ThiS is a small sulfur-carrier protein of thiamine biosynthesis, and the version targeted here came from Bacteroidota. The binder was a nanobody, and its site spanned the target's strands, the neighbouring loops and a bit of helix. Every structure and change in binding below came from computer prediction, with nothing measured in the lab.

The target sequence: MEVIVNNERTPITSNKLSALLDQLNIKESKGVAVAINDRVLPKKHWPTQTLKDQDKVTIIRATQGG

The starting nanobody, numbered sequentially along its chain: QVQLVESGGGLVQAGGSLTLSCVASGRTSFILVMGWFRQAPGKEREFVAAIDTIDGSTNYADSVKGRFTISRDDAKNTVYLQMNSLKPEETAVYYCAATVFDDDIPSESMYQYWGQGTQVTVSS

Backbone model:
Amino acid sequence: MEVIVNNERTPITSNKLSALLDQLNIKESKGVAVAINDRVLPKKHWPTQTLKDQDKVTIIRATQGG
Amino acid sequence: QVQLVESGGGLVQAGGSLTLSCVASGRTSFILVMGWFRQAPGKEREFVAAIDTIDGSTNYADSVKGRFTISRDDAKNTVYLQMNSLKPEETAVYYCAATVFDDDIPSESMYQYWGQGTQVTVSS
Repeated sequence: MEVIVNNERTPITSNKLSALLDQLNIKESKGVAVAINDRVLPKKHWPTQTLKDQDKVTIIRATQGG
Repeated sequence: QVQLVESGGGLVQAGGSLTLSCVASGRTSFILVMGWFRQAPGKEREFVAAIDTIDGSTNYADSVKGRFTISRDDAKNTVYLQMNSLKPEETAVYYCAATVFDDDIPSESMYQYWGQGTQVTVSS
């Protein structure tokens, strides 16, 4: 199965968001936000969130405002 | 773009109450947390309260716990700050702020969008 992470096709072997974040080497959640299909997901929901084939995953890192 | 507009500021006697409102417009689907900061004359801007727009969880500065209540009207993209038992030292410009991030909620550096501020003056 694959998902689309920041507009790039990304093969995944697990349907868990936590596995995707591990695959992307995102070890710290501080300053990171995730949206699935243009809907922001609170961090408390990350451990239980599953993914479907072709889901759009947007990963946002804190930057300077603007 | 997201715009935040505050209202409800004004003059109130010590011990009195005010309710501030903040209306968000624009691309509000990228707002996860909305909150309030305040800046008294000559001081750094400080965190007051915030609410998670998805699960409704709240955070308060210790100085306002039990007296201030933050709430949200899901239908109107509006957040309210009910301020009770106001003290003269709470005279400040109150700013609405919003962010996509749900960590370091008291840190103003995590907030991407800011209102123009509304003046609250508490007289003794």

The site combined a nonpolar patch, including the target's A33, V40, P42 and I60, with nearby lysines. From CDR3, the binder's V100 packed against target A33, V40 and I60, while F101 lay across target G31 to A33 and I60 to A62. Binder L32 in CDR1 and I54 in CDR2 both met target P42, and four binder aspartates paired with the target's K30, K43 and K44. Each step modified the current lead, the best design up to then, and was compared with it.

The predicted binding outcome for D104F was a wash, so the starting design stayed. The aspartate had formed a salt bridge with target K30, whereas the phenylalanine found no lasting contact. That bridge seemed dispensable, perhaps because exposed charges are already well served by water.

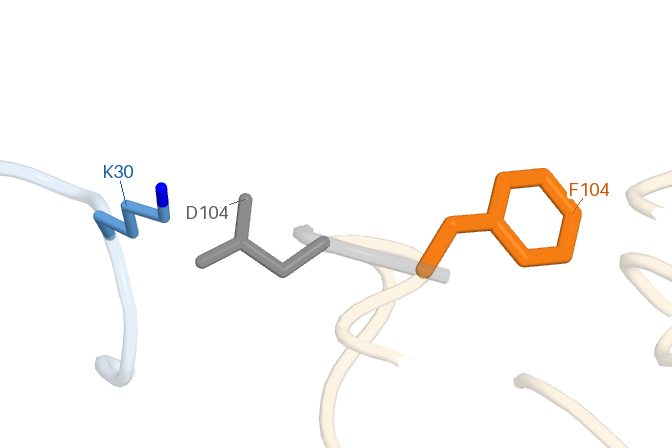
D104F beside target K30, with the old side chain in gray, the new one in orange and target residues in blue. The close-ups each come from a single predicted structure, whose polar contacts are dashed; the discussion ignores those that don't recur across predictions.

Introducing L32H+V100I+D103M was predicted to lower binding sharply, and the variant could not be placed reliably on the target. The mutations altered two nonpolar contacts and removed the carboxylate of binder D103, which had bridged to target K43 and hydrogen-bonded to the backbone of target G31. Methionine could replace neither polar interaction, though any of the mutations might have been responsible.

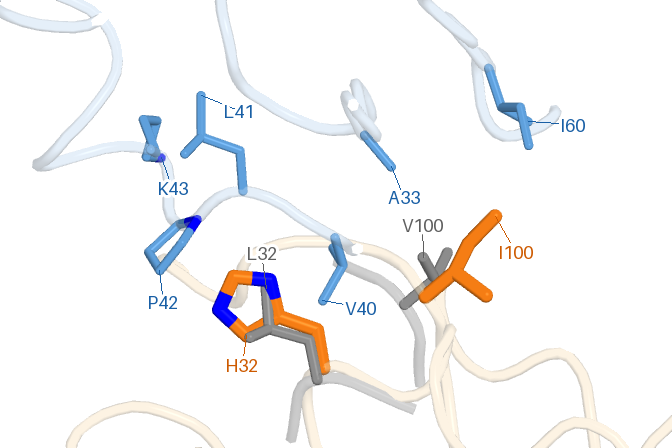
V100I and L32H with target A33, V40, P42 and I60.

Given I54P+D102E, the model expected improved binding, and this became the current lead. Proline rested on target P42 as isoleucine had. The longer glutamate kept the packing and backbone hydrogen bond at target K43, lost the salt bridge there and reached target P42. Binder S29 also began packing against target R39. The added packing may have helped, but neither mutation could be credited alone.

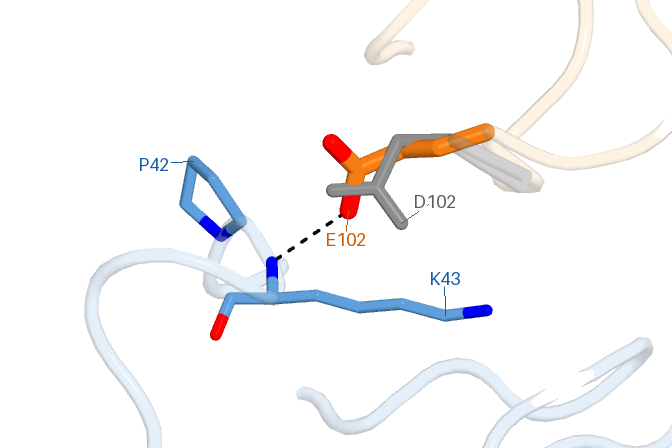
D102E with target P42 and K43.

The V100L+F101H+D103E variant lost much of its predicted affinity and had no dependable bound structure. Histidine put a smaller, more polar ring where binder F101 had spread across the target, while both other side chains grew longer. CDR3 may have needed a close fit here, since preserving the greasiness at 100 and the charge at 103 was not enough.

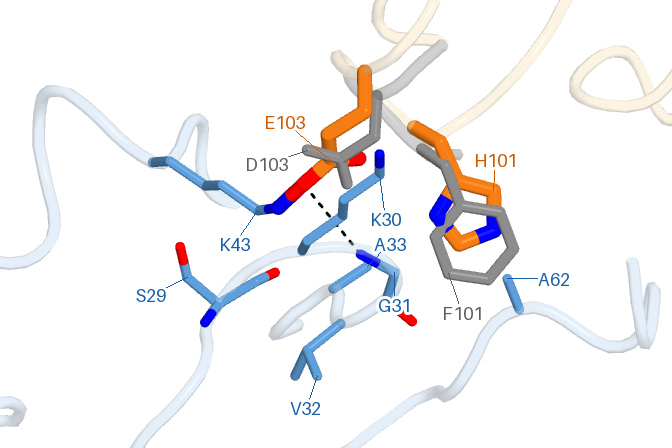
F101H and D103E with target K30, G31, V32, A33, K43 and A62.

For L32Q, the computed outcome was a draw, and the lead stood. Leucine had touched target V40 and P42, while glutamine kept only V40. Binder F30 picked up target T58, as binder V100 lost target V40 and binder E102 lost target P42. Position 32 apparently tolerated a neutral polar side chain, with some reshuffling around it.

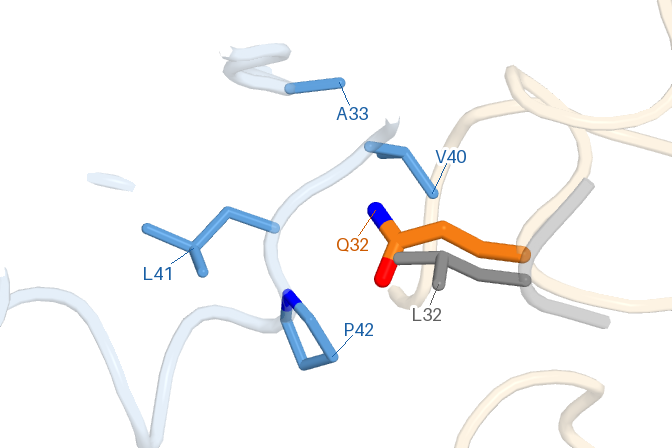
L32Q with target A33, V40, L41 and P42.

Bringing in S29N+E102I cut predicted binding severely and left the binder's placement uncertain. Binder S29 had packed on target R39 and hydrogen-bonded to the backbones of target D38 and V40, the latter through its own backbone. Asparagine may have fitted poorly there, and isoleucine had no side-chain acceptor to offer the backbone of target K43.

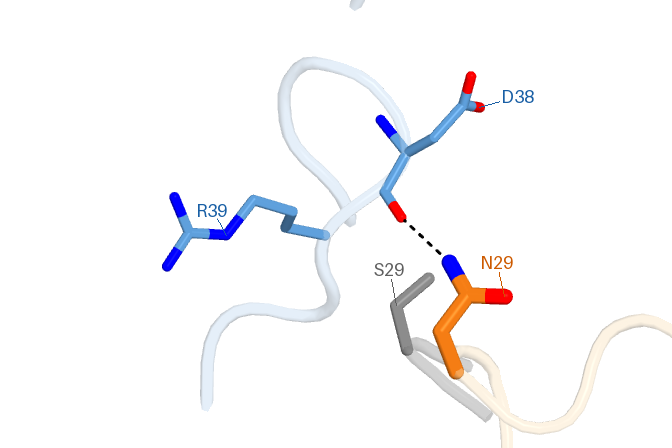
S29N with target D38 and R39.

With R27K+F30G, the model expected diminished binding. Lysine kept the charge of binder R27 but not its salt bridge to target D38. Glycine gave up the ring that had covered target A35, D38 and I60, and only grazed target V40. Binder S29 also lost its hold on target R39 and V40, and binder V100 left target I60, suggesting that the loosening spread beyond the mutated positions.

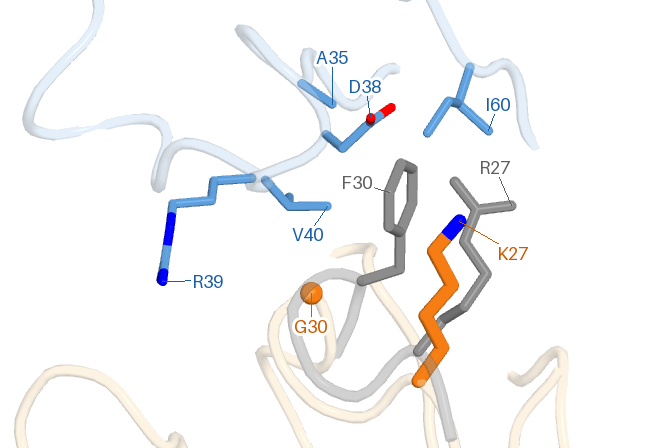
F30G and R27K with target A35, D38, R39, V40 and I60.

The S29T+P54I variant gained predicted affinity and took over as the current lead. Threonine made the same contacts as serine, and the restored isoleucine still packed on target P42. Binder E102 lost its contact with that proline, and binder R27 came close to the similarly charged target K56. These contacts did not explain the gain.

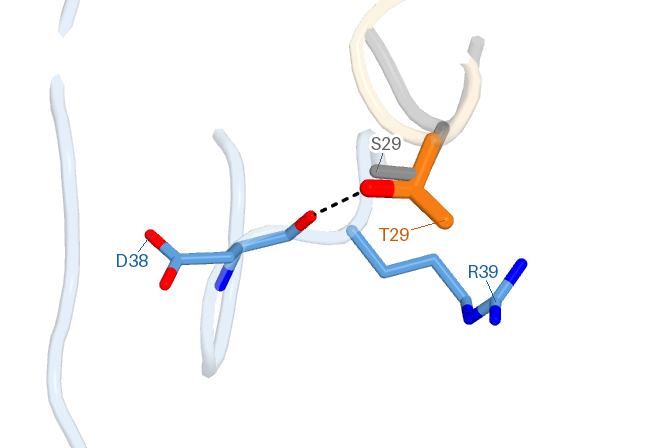
S29T with target D38 and R39.

The modelled result for R27Q+E102Y was a heavy loss, with no trustworthy complex. Glutamine removed the positive charge near target K56, but also the one that paired with target D38. Tyrosine put a bulky ring where glutamate had hydrogen-bonded to the backbone of target K43. Either change could have removed an anchor.

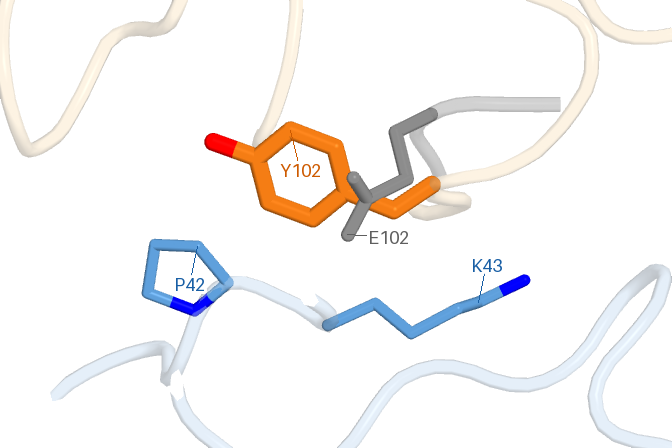
E102Y with target P42 and K43.

Introducing I31S lowered predicted binding. Isoleucine had only brushed target V40, serine made no consistent contact, and binder R27 moved away from target K56. So little contact could hardly account for the loss, and the isoleucine may instead have supported the shape of CDR1.

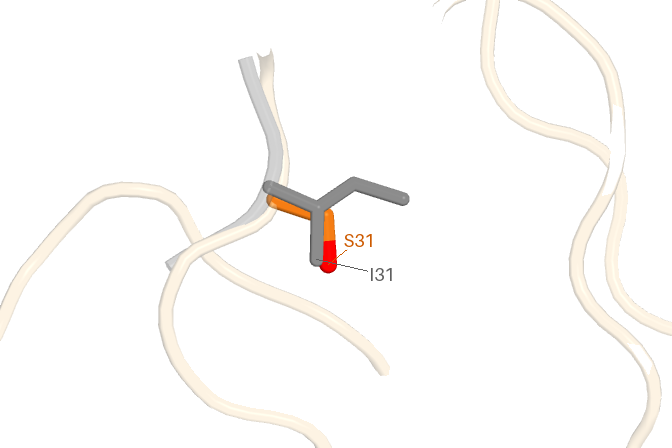
I31S, with no target residue near enough to draw.

Given V100T+D103N, the model expected greatly diminished binding and could not settle on a bound arrangement. Both mutations roughly preserved shape while changing chemistry. Threonine put a hydroxyl where valine had met the target's nonpolar A33, V40 and I60, and asparagine lacked the charge for a salt bridge to target K43. Shape alone seemed insufficient for at least one of these positions.

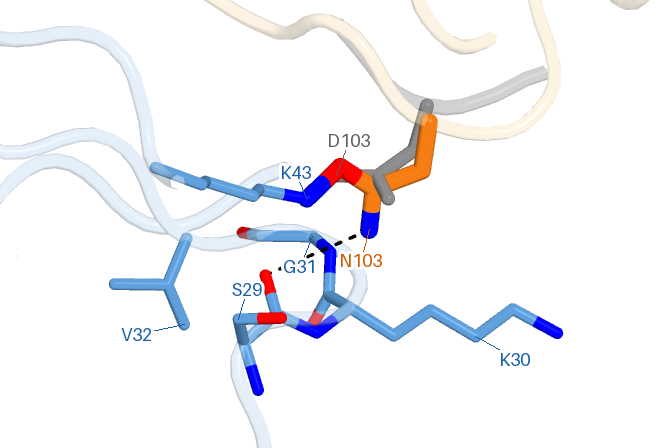
D103N with target K30, G31, V32 and K43.

The F30I+L32K variant shed much of its predicted affinity, and its position on the target was unresolved. Isoleucine replaced the flat ring lying over target A35, D38 and I60, and lysine brought a charge to the spot facing target V40 and P42. Glutamine had been tolerated at 32, so lost polarity matching alone was an unlikely cause; the new charge or the missing ring was more plausible.

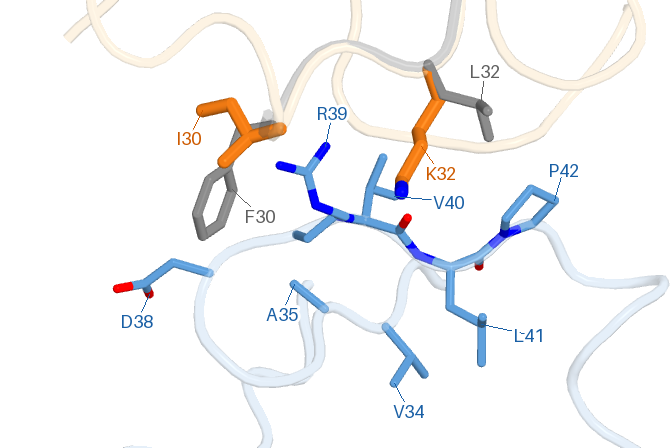
F30I and L32K, laid onto the earlier design's pose, with target A35, D38, V40 and P42.

The predicted outcome for T29G was a large gain, making it the current lead. Glycine gave up threonine's hydrogen bond to target D38 and its packing on target R39, keeping only the backbone-to-backbone hydrogen bond with target V40. Fewer contacts did not explain the improvement. Glycine can adopt backbone angles that other residues find difficult, which may have let CDR1 sit more comfortably.

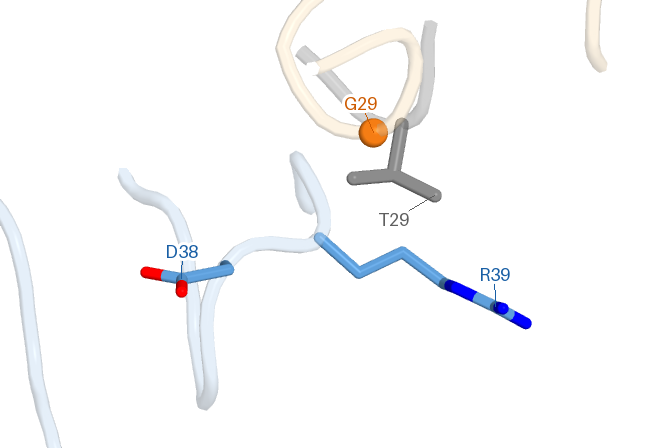
T29G with target D38 and R39.

Adding G29K+F30W+I54V drove predicted binding down steeply. Tryptophan and valine kept their predecessors' partners, but lysine only skimmed target D38 and V40, and the backbone hydrogen bond disappeared. Binder V100 also lost target I60, although binder E102 regained target P42. The extra bulk in CDR1 may have disturbed its seating.

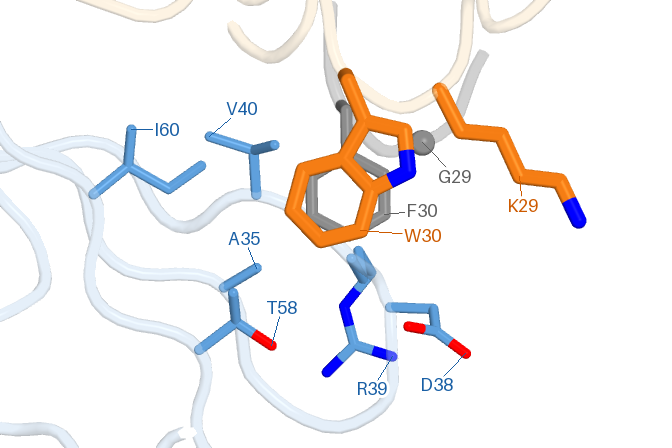
F30W and G29K with target A35, D38, R39, V40, T58 and I60.

With V33I+V100P+Q112L, the model expected stronger binding, and the variant became the current lead. Proline kept valine's packing on target A33 and I60 but not V40. Leucine lightly touched target I60, where glutamine had made no regular contact, and binder position 33 stayed off the target. Proline might have stiffened CDR3 in a useful shape, though its share of the gain was not isolated.

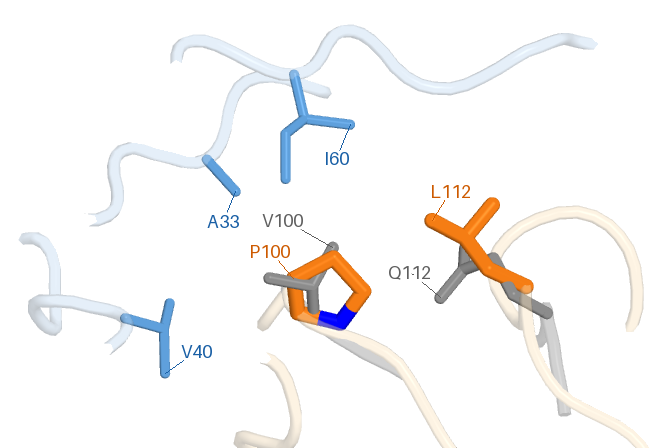
V100P and Q112L with target A33, V40 and I60.

The G29D+F101Y variant lost a great deal of predicted affinity, despite adding contacts. Tyrosine kept all of phenylalanine's partners and hydrogen-bonded to the backbone of target A62. Aspartate kept the backbone bond to target V40 but packed against target D38. Bringing these two negative charges together may have been costly, as may burying the new hydroxyl.

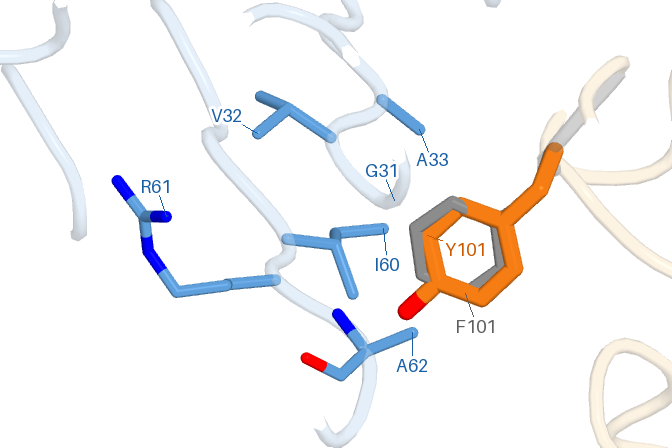
F101Y with target G31, V32, A33, I60, R61 and A62.

For I31H+D55Q+S109H, the computed result was a large loss. Binder D55 had by then been only loosely in touch with target K44, whereas glutamine hydrogen-bonded to it and packed against it and target P42. Histidine 31 grazed target V40 as before, and binder position 109 remained out of contact. The contacts offered no explanation, although replacing binder I31 had already hurt on its own.

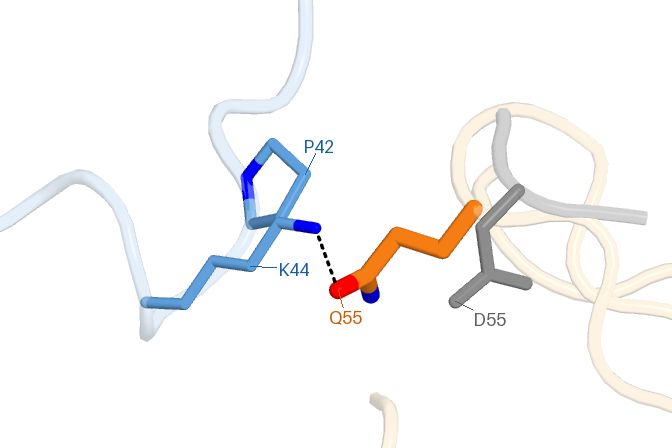
D55Q with target P42 and K44.

The best design overall carried S29G+V33I+V100P+D102E+Q112L. It was predicted to bind far better than the starting nanobody, with a confidently modelled interface.

Its sequence: QVQLVESGGGLVQAGGSLTLSCVASGRTGFILIMGWFRQAPGKEREFVAAIDTIDGSTNYADSVKGRFTISRDDAKNTVYLQMNSLKPEETAVYYCAATPFEDDIPSESMYLYWGQGTQVTVSS

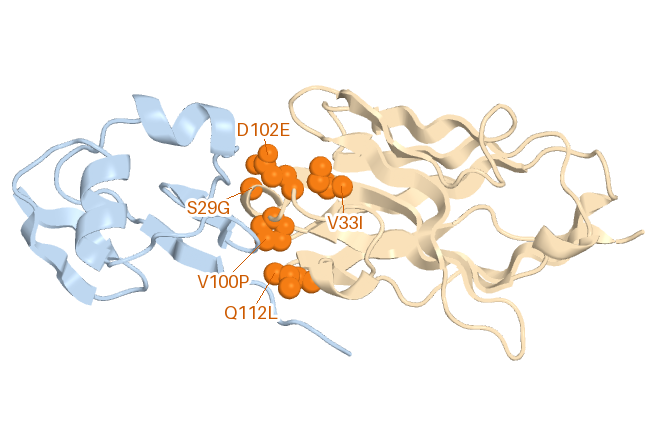
The final complex, with the target in pale blue, the binder in pale orange and side chains that differ from the start as orange spheres.

Taken together, the predictions favored two phenylalanines on the binder: F30 over target A35, D38, T58 and I60, and F101 across target G31 to A33 and I60 to A62. Between them they shared the nonpolar patch with a compact residue at 100, proline in the best design. The clearest single preference was glycine at binder position 29, whose backbone bonded to target V40.

Around that core, the predictions favored binder R27 against target D38, and acidic side chains at binder positions 102 and 103 for target K43 and the nearby backbone. Binder L32 and I54 covered target V40 and P42 but allowed some variation, and the salt bridge from D104 was optional. The changes to avoid were replacing binder I31 with a polar residue and, on the weaker evidence of combined mutations, altering either phenylalanine, replacing R27 or D103, removing the acid at 102, or putting a charge at 29 or 32.